How does a binder grip a surface where charged side chains, exposed backbone and greasy groups lie side by side? It has to cover the greasy parts without stranding polar atoms away from water. That is the problem at this site on a CENP-V/GFA domain-containing protein from Pseudomonadota, and our binder is a nanobody. Every structure here, and the effect of every sequence change, is computed rather than measured.

The target: MSDIYQGSCLCTAVRYELQTAPKAVSHCHCSQCRKGHGALFATYGSVPRGALRILEGADYLTEYPSSESVLRAFCARCGSSLFWSRSQGEFADWISVALATLDTPFTPQKHKHIHLDSAVHGYPHT

The starting nanobody: QVQLQESGGGLVQAGGSLRLSCAASGNISNILSTGWYRQAPGKEREFVASIQRRGRTNYADSVKGRFTISRDNAKNTVYLQMNSLKPEDTAVYYCAVRRLNTTRGYIVEEYWGQGTQVTVSS

The two are predicted to dock like this:
């Protein structure tokens, strides 16, 4: 099933499916991504909102408005960060998925690091 | 479709209290949050308070300590208790619901009530 990608939160209560391969893959070092994931950076890939299907656990999805138009979805049961989206504006029809939560193998053809000026110092280069 | 009906508005003296209600009906599955917003004449609509599906609440700084949002799941109703009202609180108050539609992808739908007037006289 080469065009279907499945993923889940840590406790597996939320399970999702991508109907297309994620695009615009980036490793974001901004402070919100670091704080939101408890990590040195967060890796996202984007799909159209219609291509992201929630297979189970929609009741556990919670959104945190981390800025005026940015919403971060996570599992209320285990805390896993799953999705990033904008409620309005230029990319509102897209949703970004934390690629570390994919269960289906995915190797992007292109990816890049962004917001390196906010990166934690003293760790290996990108 | 979600239908929202606000009630509980009216005229009150400064320092007084009102309780607003927002009753939801229709397809009320997968509601992510319910919130209150207000709009005074000539001003932009502004956020007042919200309650998320798991109970976390958020408040605008201008109302913290005076307003309390709560929910009765059995009645599908969200309340805004407004205490220590000031003339600056005068506005039309709107209830809004954000609902996750999972049938056709990750689609968040917003539904708004028609509003209820709150007038605080000095």

Residues are numbered sequentially along each chain, without antibody conventions. Each step changes the nanobody, beginning from the running best.

## Position 56

What happens with R56L, where the CDR2 arginine only grazes the target's Tyr64? Predicted binding is far stronger, and this becomes the running best. Leu56 packs against Tyr64, probably because a compact, nonpolar side chain suits an aromatic ring.

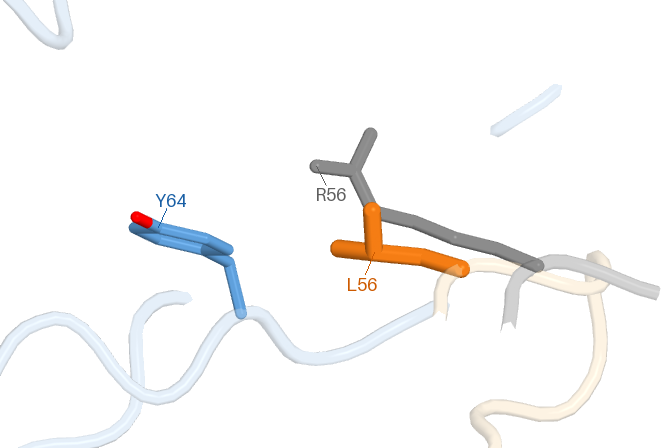
R56L beside the target's Tyr64, with the old side chain gray, the new one orange and target residues blue. Here and below, any dashes link polar atoms that lie close in one sampled model; the text follows the consensus of the predictions, so the two can differ.

## Positions 100 and 105

In CDR3, Leu100 brushes the target's Leu61, and Gly105 its Arg49, Gly50, Leu52 and Arg53. How do L100N and G105L fare? They rank far worse and are dropped. No reliable pose emerges; leucine may crowd position 105, but either change could be responsible.

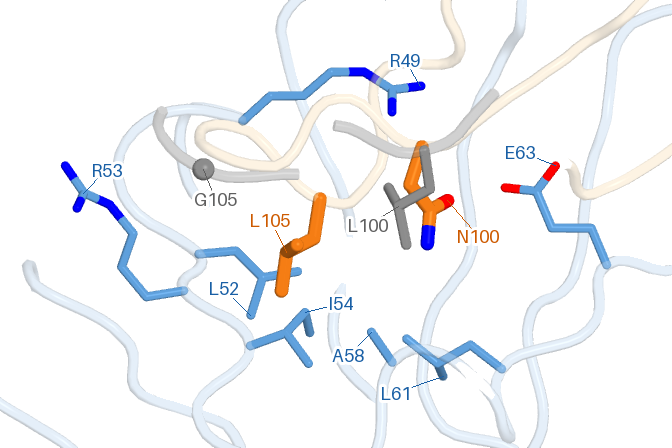
L100N and G105L on the earlier pose, near target residues including Arg49, Leu52 and Leu61.

## Positions 30 and 108

What about N30S with V108L? Asn30 lightly touches the target's Ala58 and Asp59, and Val108 its Arg49 and Glu63. The pair falls far behind in the prediction and is discarded. The pose becomes uncertain, which such faint contacts do not explain.

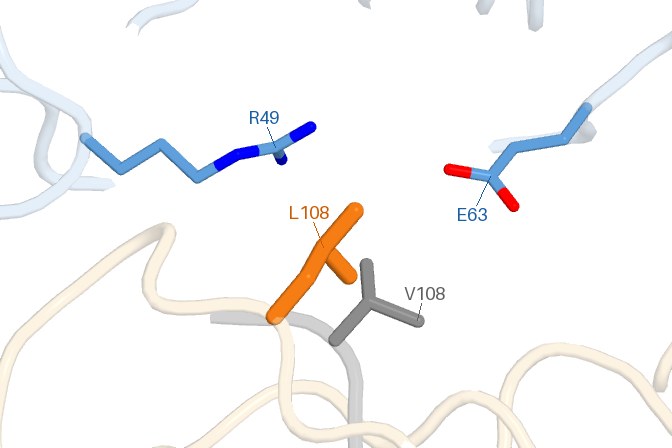
V108L near the target's Arg49 and Glu63.

## Positions 32 and 104

Leu32 rests against the target's Glu63, while Arg104 skims its Gly50 and Arg53. What do L32Y and R104N do? Together they are predicted to be very damaging, so neither stays. The nanobody has no dependable placement; tyrosine may be too bulky, though the arginine's loss could also matter.

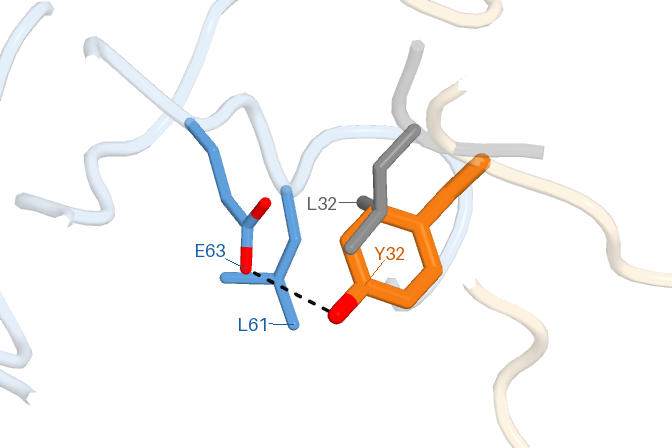
L32Y beside the target's Leu61 and Glu63.

## Position 32

And L32T alone, at that same contact with the target's Glu63? It ranks far worse, with no convincing pose, and leucine stays. Threonine is shorter and more polar, so leucine's particular shape and greasiness seem to count.

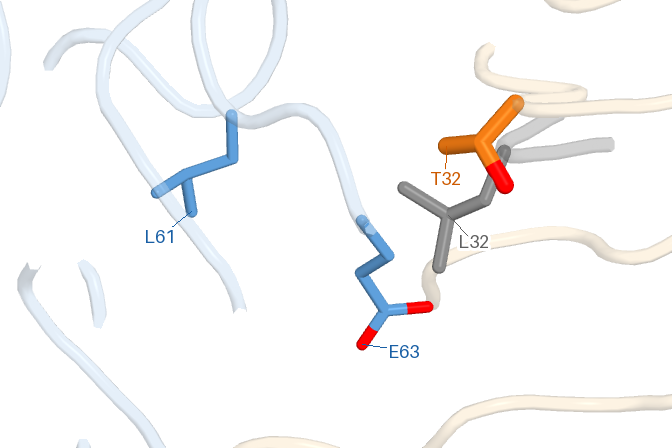
L32T beside the target's Leu61 and Glu63.

## Position 28

Does I28T matter, given that Ile28 in CDR1 has no steady contact with the target? The prediction is about level, and the running best stands. Threonine makes no lasting contact either, which probably explains the indifference.

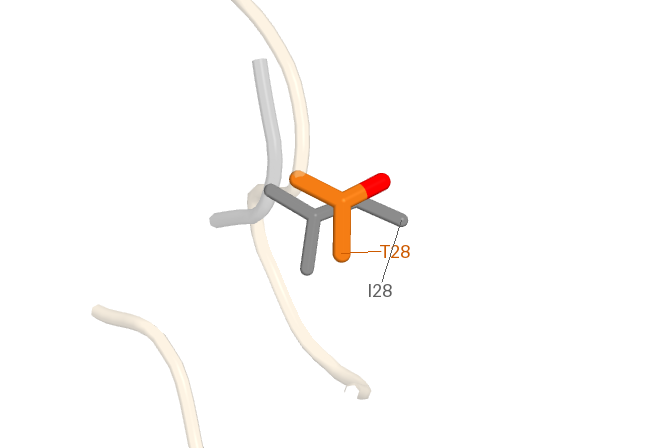
I28T, with no target residue close enough to draw.

## Positions 54 and 106

Arg54 lies against the target's Thr62 and Ala76. Tyr106 packs on the target's Leu52, Ile54, Phe83 and Ile95, hydrogen-bonds to its Glu63, and uses backbone to bond with its Arg49 and Leu52. What follows from R54L and Y106L? Predicted binding is far weaker, and both are dropped. No trustworthy pose remains. Losing the well-connected ring is the likelier cause, though it is not tested alone.

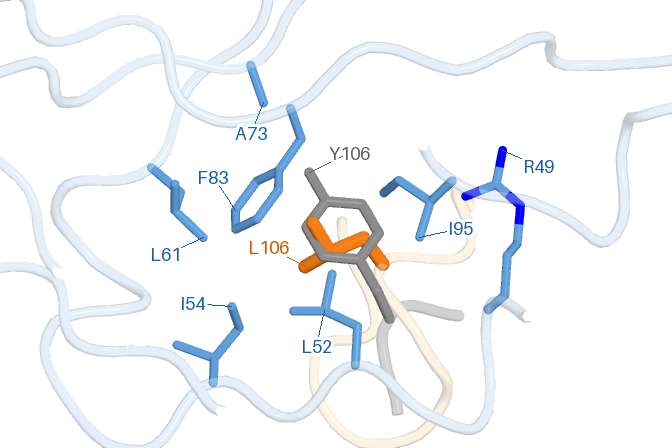
Y106L among target residues including Leu52, Ile54, Phe83 and Ile95.

## Position 98

Arg98 forms a salt bridge with the target's Glu63. How does R98L compare? It is expected to hurt badly, so arginine stays. The pose is no longer reliable, plausibly because leucine cannot balance the glutamate's charge.

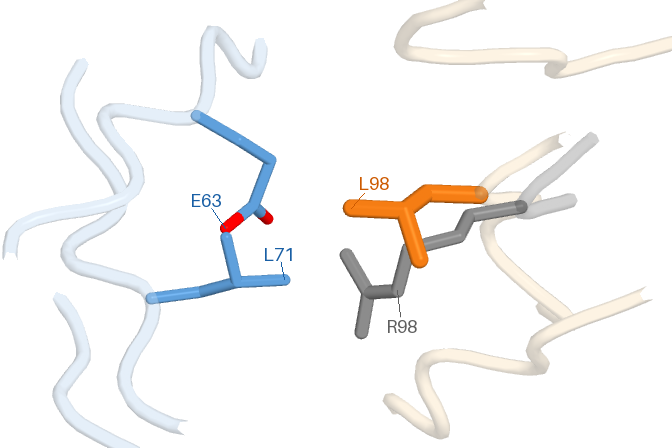
R98L near the target's Glu63 and Leu71.

## Positions 32 and 106

What if L32K and Y106D put charges where leucine meets the target's Glu63 and tyrosine meets its hydrophobic cluster? The variant comes out far behind in the prediction and is set aside. It has no settled pose. Burying aspartate among greasy groups should be costly, but the lysine may share the blame.

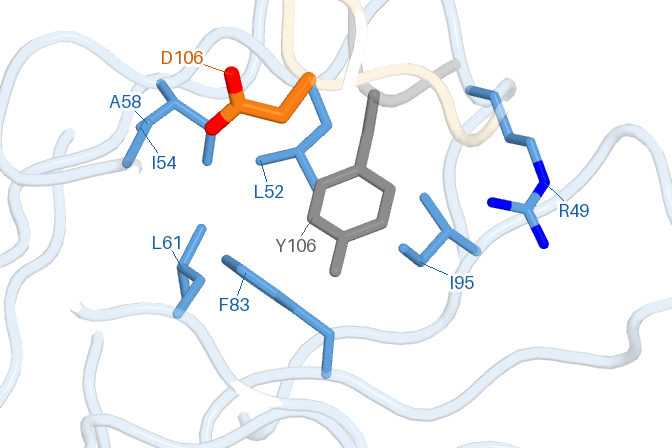
Y106D on the earlier pose, near target residues including Leu52, Ile54, Phe83 and Ile95.

## Position 53

The binder's Arg53 hydrogen-bonds to the backbone of the target's Ala58 and Leu61, and packs on its Asp59 and Thr62. What does R53S bring? It ranks worse and is not kept. Serine, apparently too short for those bonds, only brushes the target's Asp59, Leu61 and Thr62. Its neighbours shift too: Arg54 trades the target's Thr62 for Tyr60, and Leu56 loses its packing on the target's Tyr64.

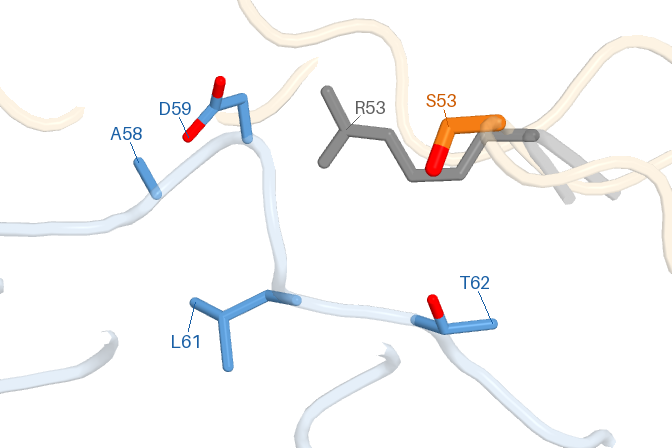
R53S beside the target's Ala58, Asp59, Leu61 and Thr62.

## Positions 57 and 58

Thr57 has no steady target contact, and Asn58 just reaches the target's Pro65. Where do T57A and N58I leave us? Ahead in the prediction, so both join the running best. Ala57 stays clear of the target, while Ile58 packs on Pro65. That nonpolar pairing is the likely reason, although the changes are not separated.

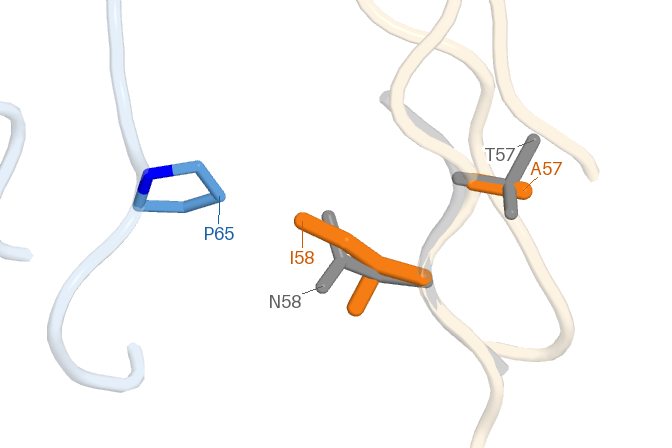
T57A and N58I, with the target's Pro65.

## Another change at 56

Leu56 now packs on the target's Tyr64. What does L56K do? Predicted binding is far weaker, the pose turns doubtful, and leucine stays. Both lysine and arginine trail leucine, suggesting that this spot prefers nonpolar packing to a long, charged chain.

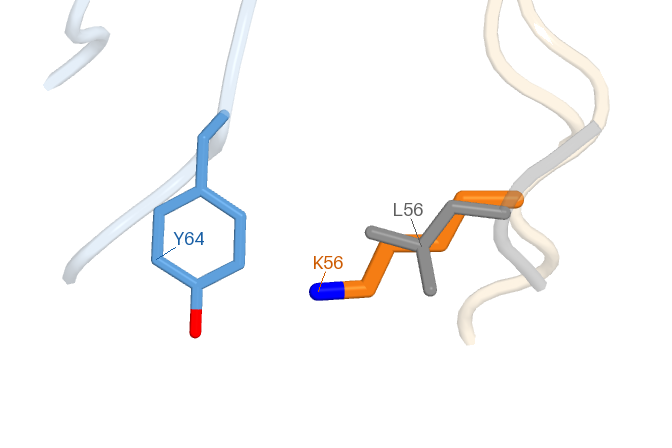
L56K beside the target's Tyr64.

## Positions 30 and 110

What of N30G with E110Q, when Asn30 grazes the target's Ala58 and Asp59 and Glu110 has no regular partner? The pair is predicted to be tolerated, ranking about the same, and is not adopted. Neither new residue holds a contact, so these side chains appear to contribute little.

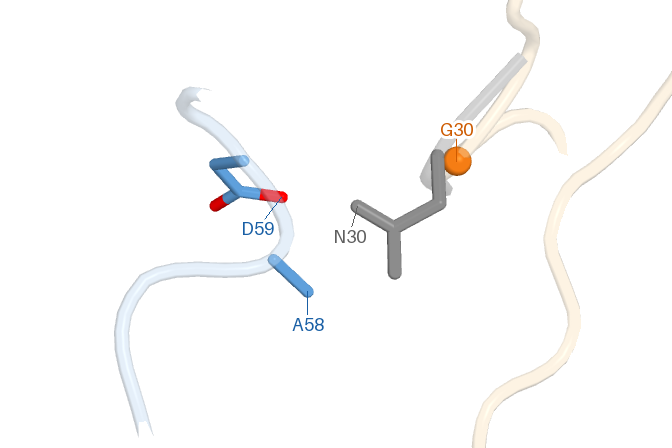
N30G near the target's Ala58 and Asp59.

## Positions 105 and 106

Gly105 skirts the target's Arg49 to Arg53 stretch, and Tyr106 sits in its hydrophobic cluster, bonded to its Glu63. How do G105P and Y106F rank? Far worse, with no credible pose, and both are discarded. Phenylalanine lacks the hydroxyl, and proline may distort the backbone that pairs with the target; either could suffice.

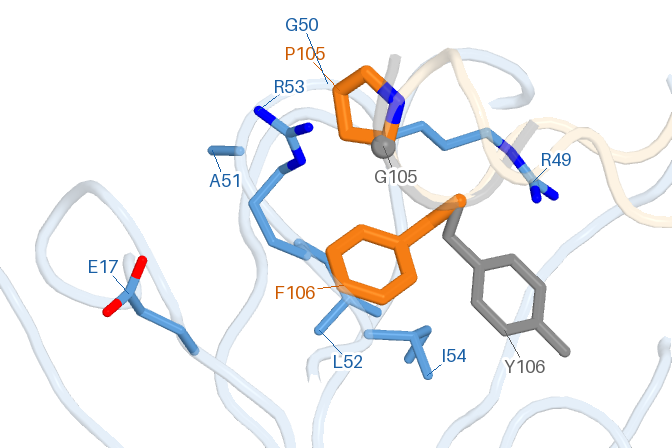
G105P and Y106F on the earlier pose, near target residues including Arg49, Leu52 and Ile54.

## Positions 28 and 54

Ile28 still has no steady contact, while Arg54 bonds to the backbone of the target's Asp59 and packs on its Thr62 and Ala76. What do I28T and R54H achieve? They are expected to help, and enter the running best. Thr28 remains out of contact, His54 keeps only the Thr62 packing, and the binder's Arg53 takes over the bond to Asp59. Since I28T alone was neutral earlier, histidine probably supplies the gain, perhaps by giving Arg53 room.

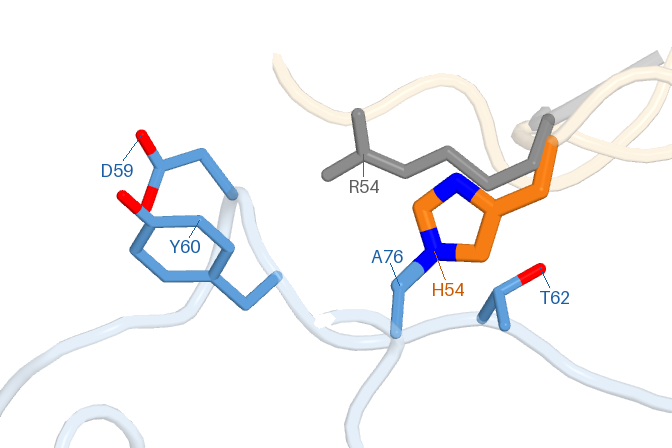
R54H near the target's Asp59, Tyr60, Thr62 and Ala76.

## Positions 52 and 105

Gln52 hydrogen-bonds to the backbone of the target's Glu63 and packs on its Pro65; Gly105 still brushes the target's Arg49 to Arg53 stretch. What comes of Q52D with G105L? They are predicted to be severely damaging and are dropped. The pose is unreliable. Aspartate cannot donate hydrogen bonds as glutamine does, but G105L also featured in an earlier setback, so the cause stays open.

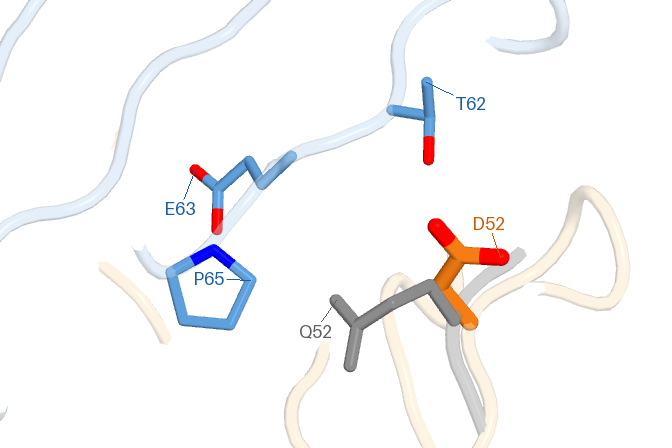
Q52D on the earlier pose, beside the target's Thr62, Glu63 and Pro65.

## What the target wants

The best design carries I28T, R54H, R56L, T57A and N58I. It ranks far better than the start, with a confidently predicted interface.

Its sequence: QVQLQESGGGLVQAGGSLRLSCAASGNTSNILSTGWYRQAPGKEREFVASIQRHGLAIYADSVKGRFTISRDNAKNTVYLQMNSLKPEDTAVYYCAVRRLNTTRGYIVEEYWGQGTQVTVSS

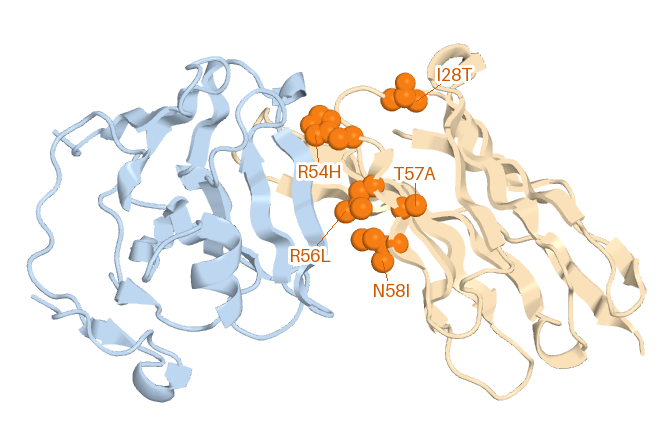
The final complex, target pale blue and binder pale orange, with side chains that differ from the start as orange spheres.

So what do the predictions favor? In CDR2, they favor nonpolar side chains on the target's rings: Leu56 on Tyr64 and, less certainly, Ile58 on Pro65. Long hydrogen-bond donors, Gln52 and Arg53, reach the target's backbone, with histidine apparently preferred to arginine at 54. The target's Glu63 calls for Arg98 as a charge partner and Leu32 as packing. In CDR3, Thr102 rests on the target's Ile54, and Tyr106 combines hydrophobic packing with hydrogen bonds.

The predictions argue against positive charge at 56, short polar residues at 32 or 53, and losing the salt bridge at 98. Gly105 and Tyr106 look safest left in place: every variant altering either ranks far worse, although each carries two changes.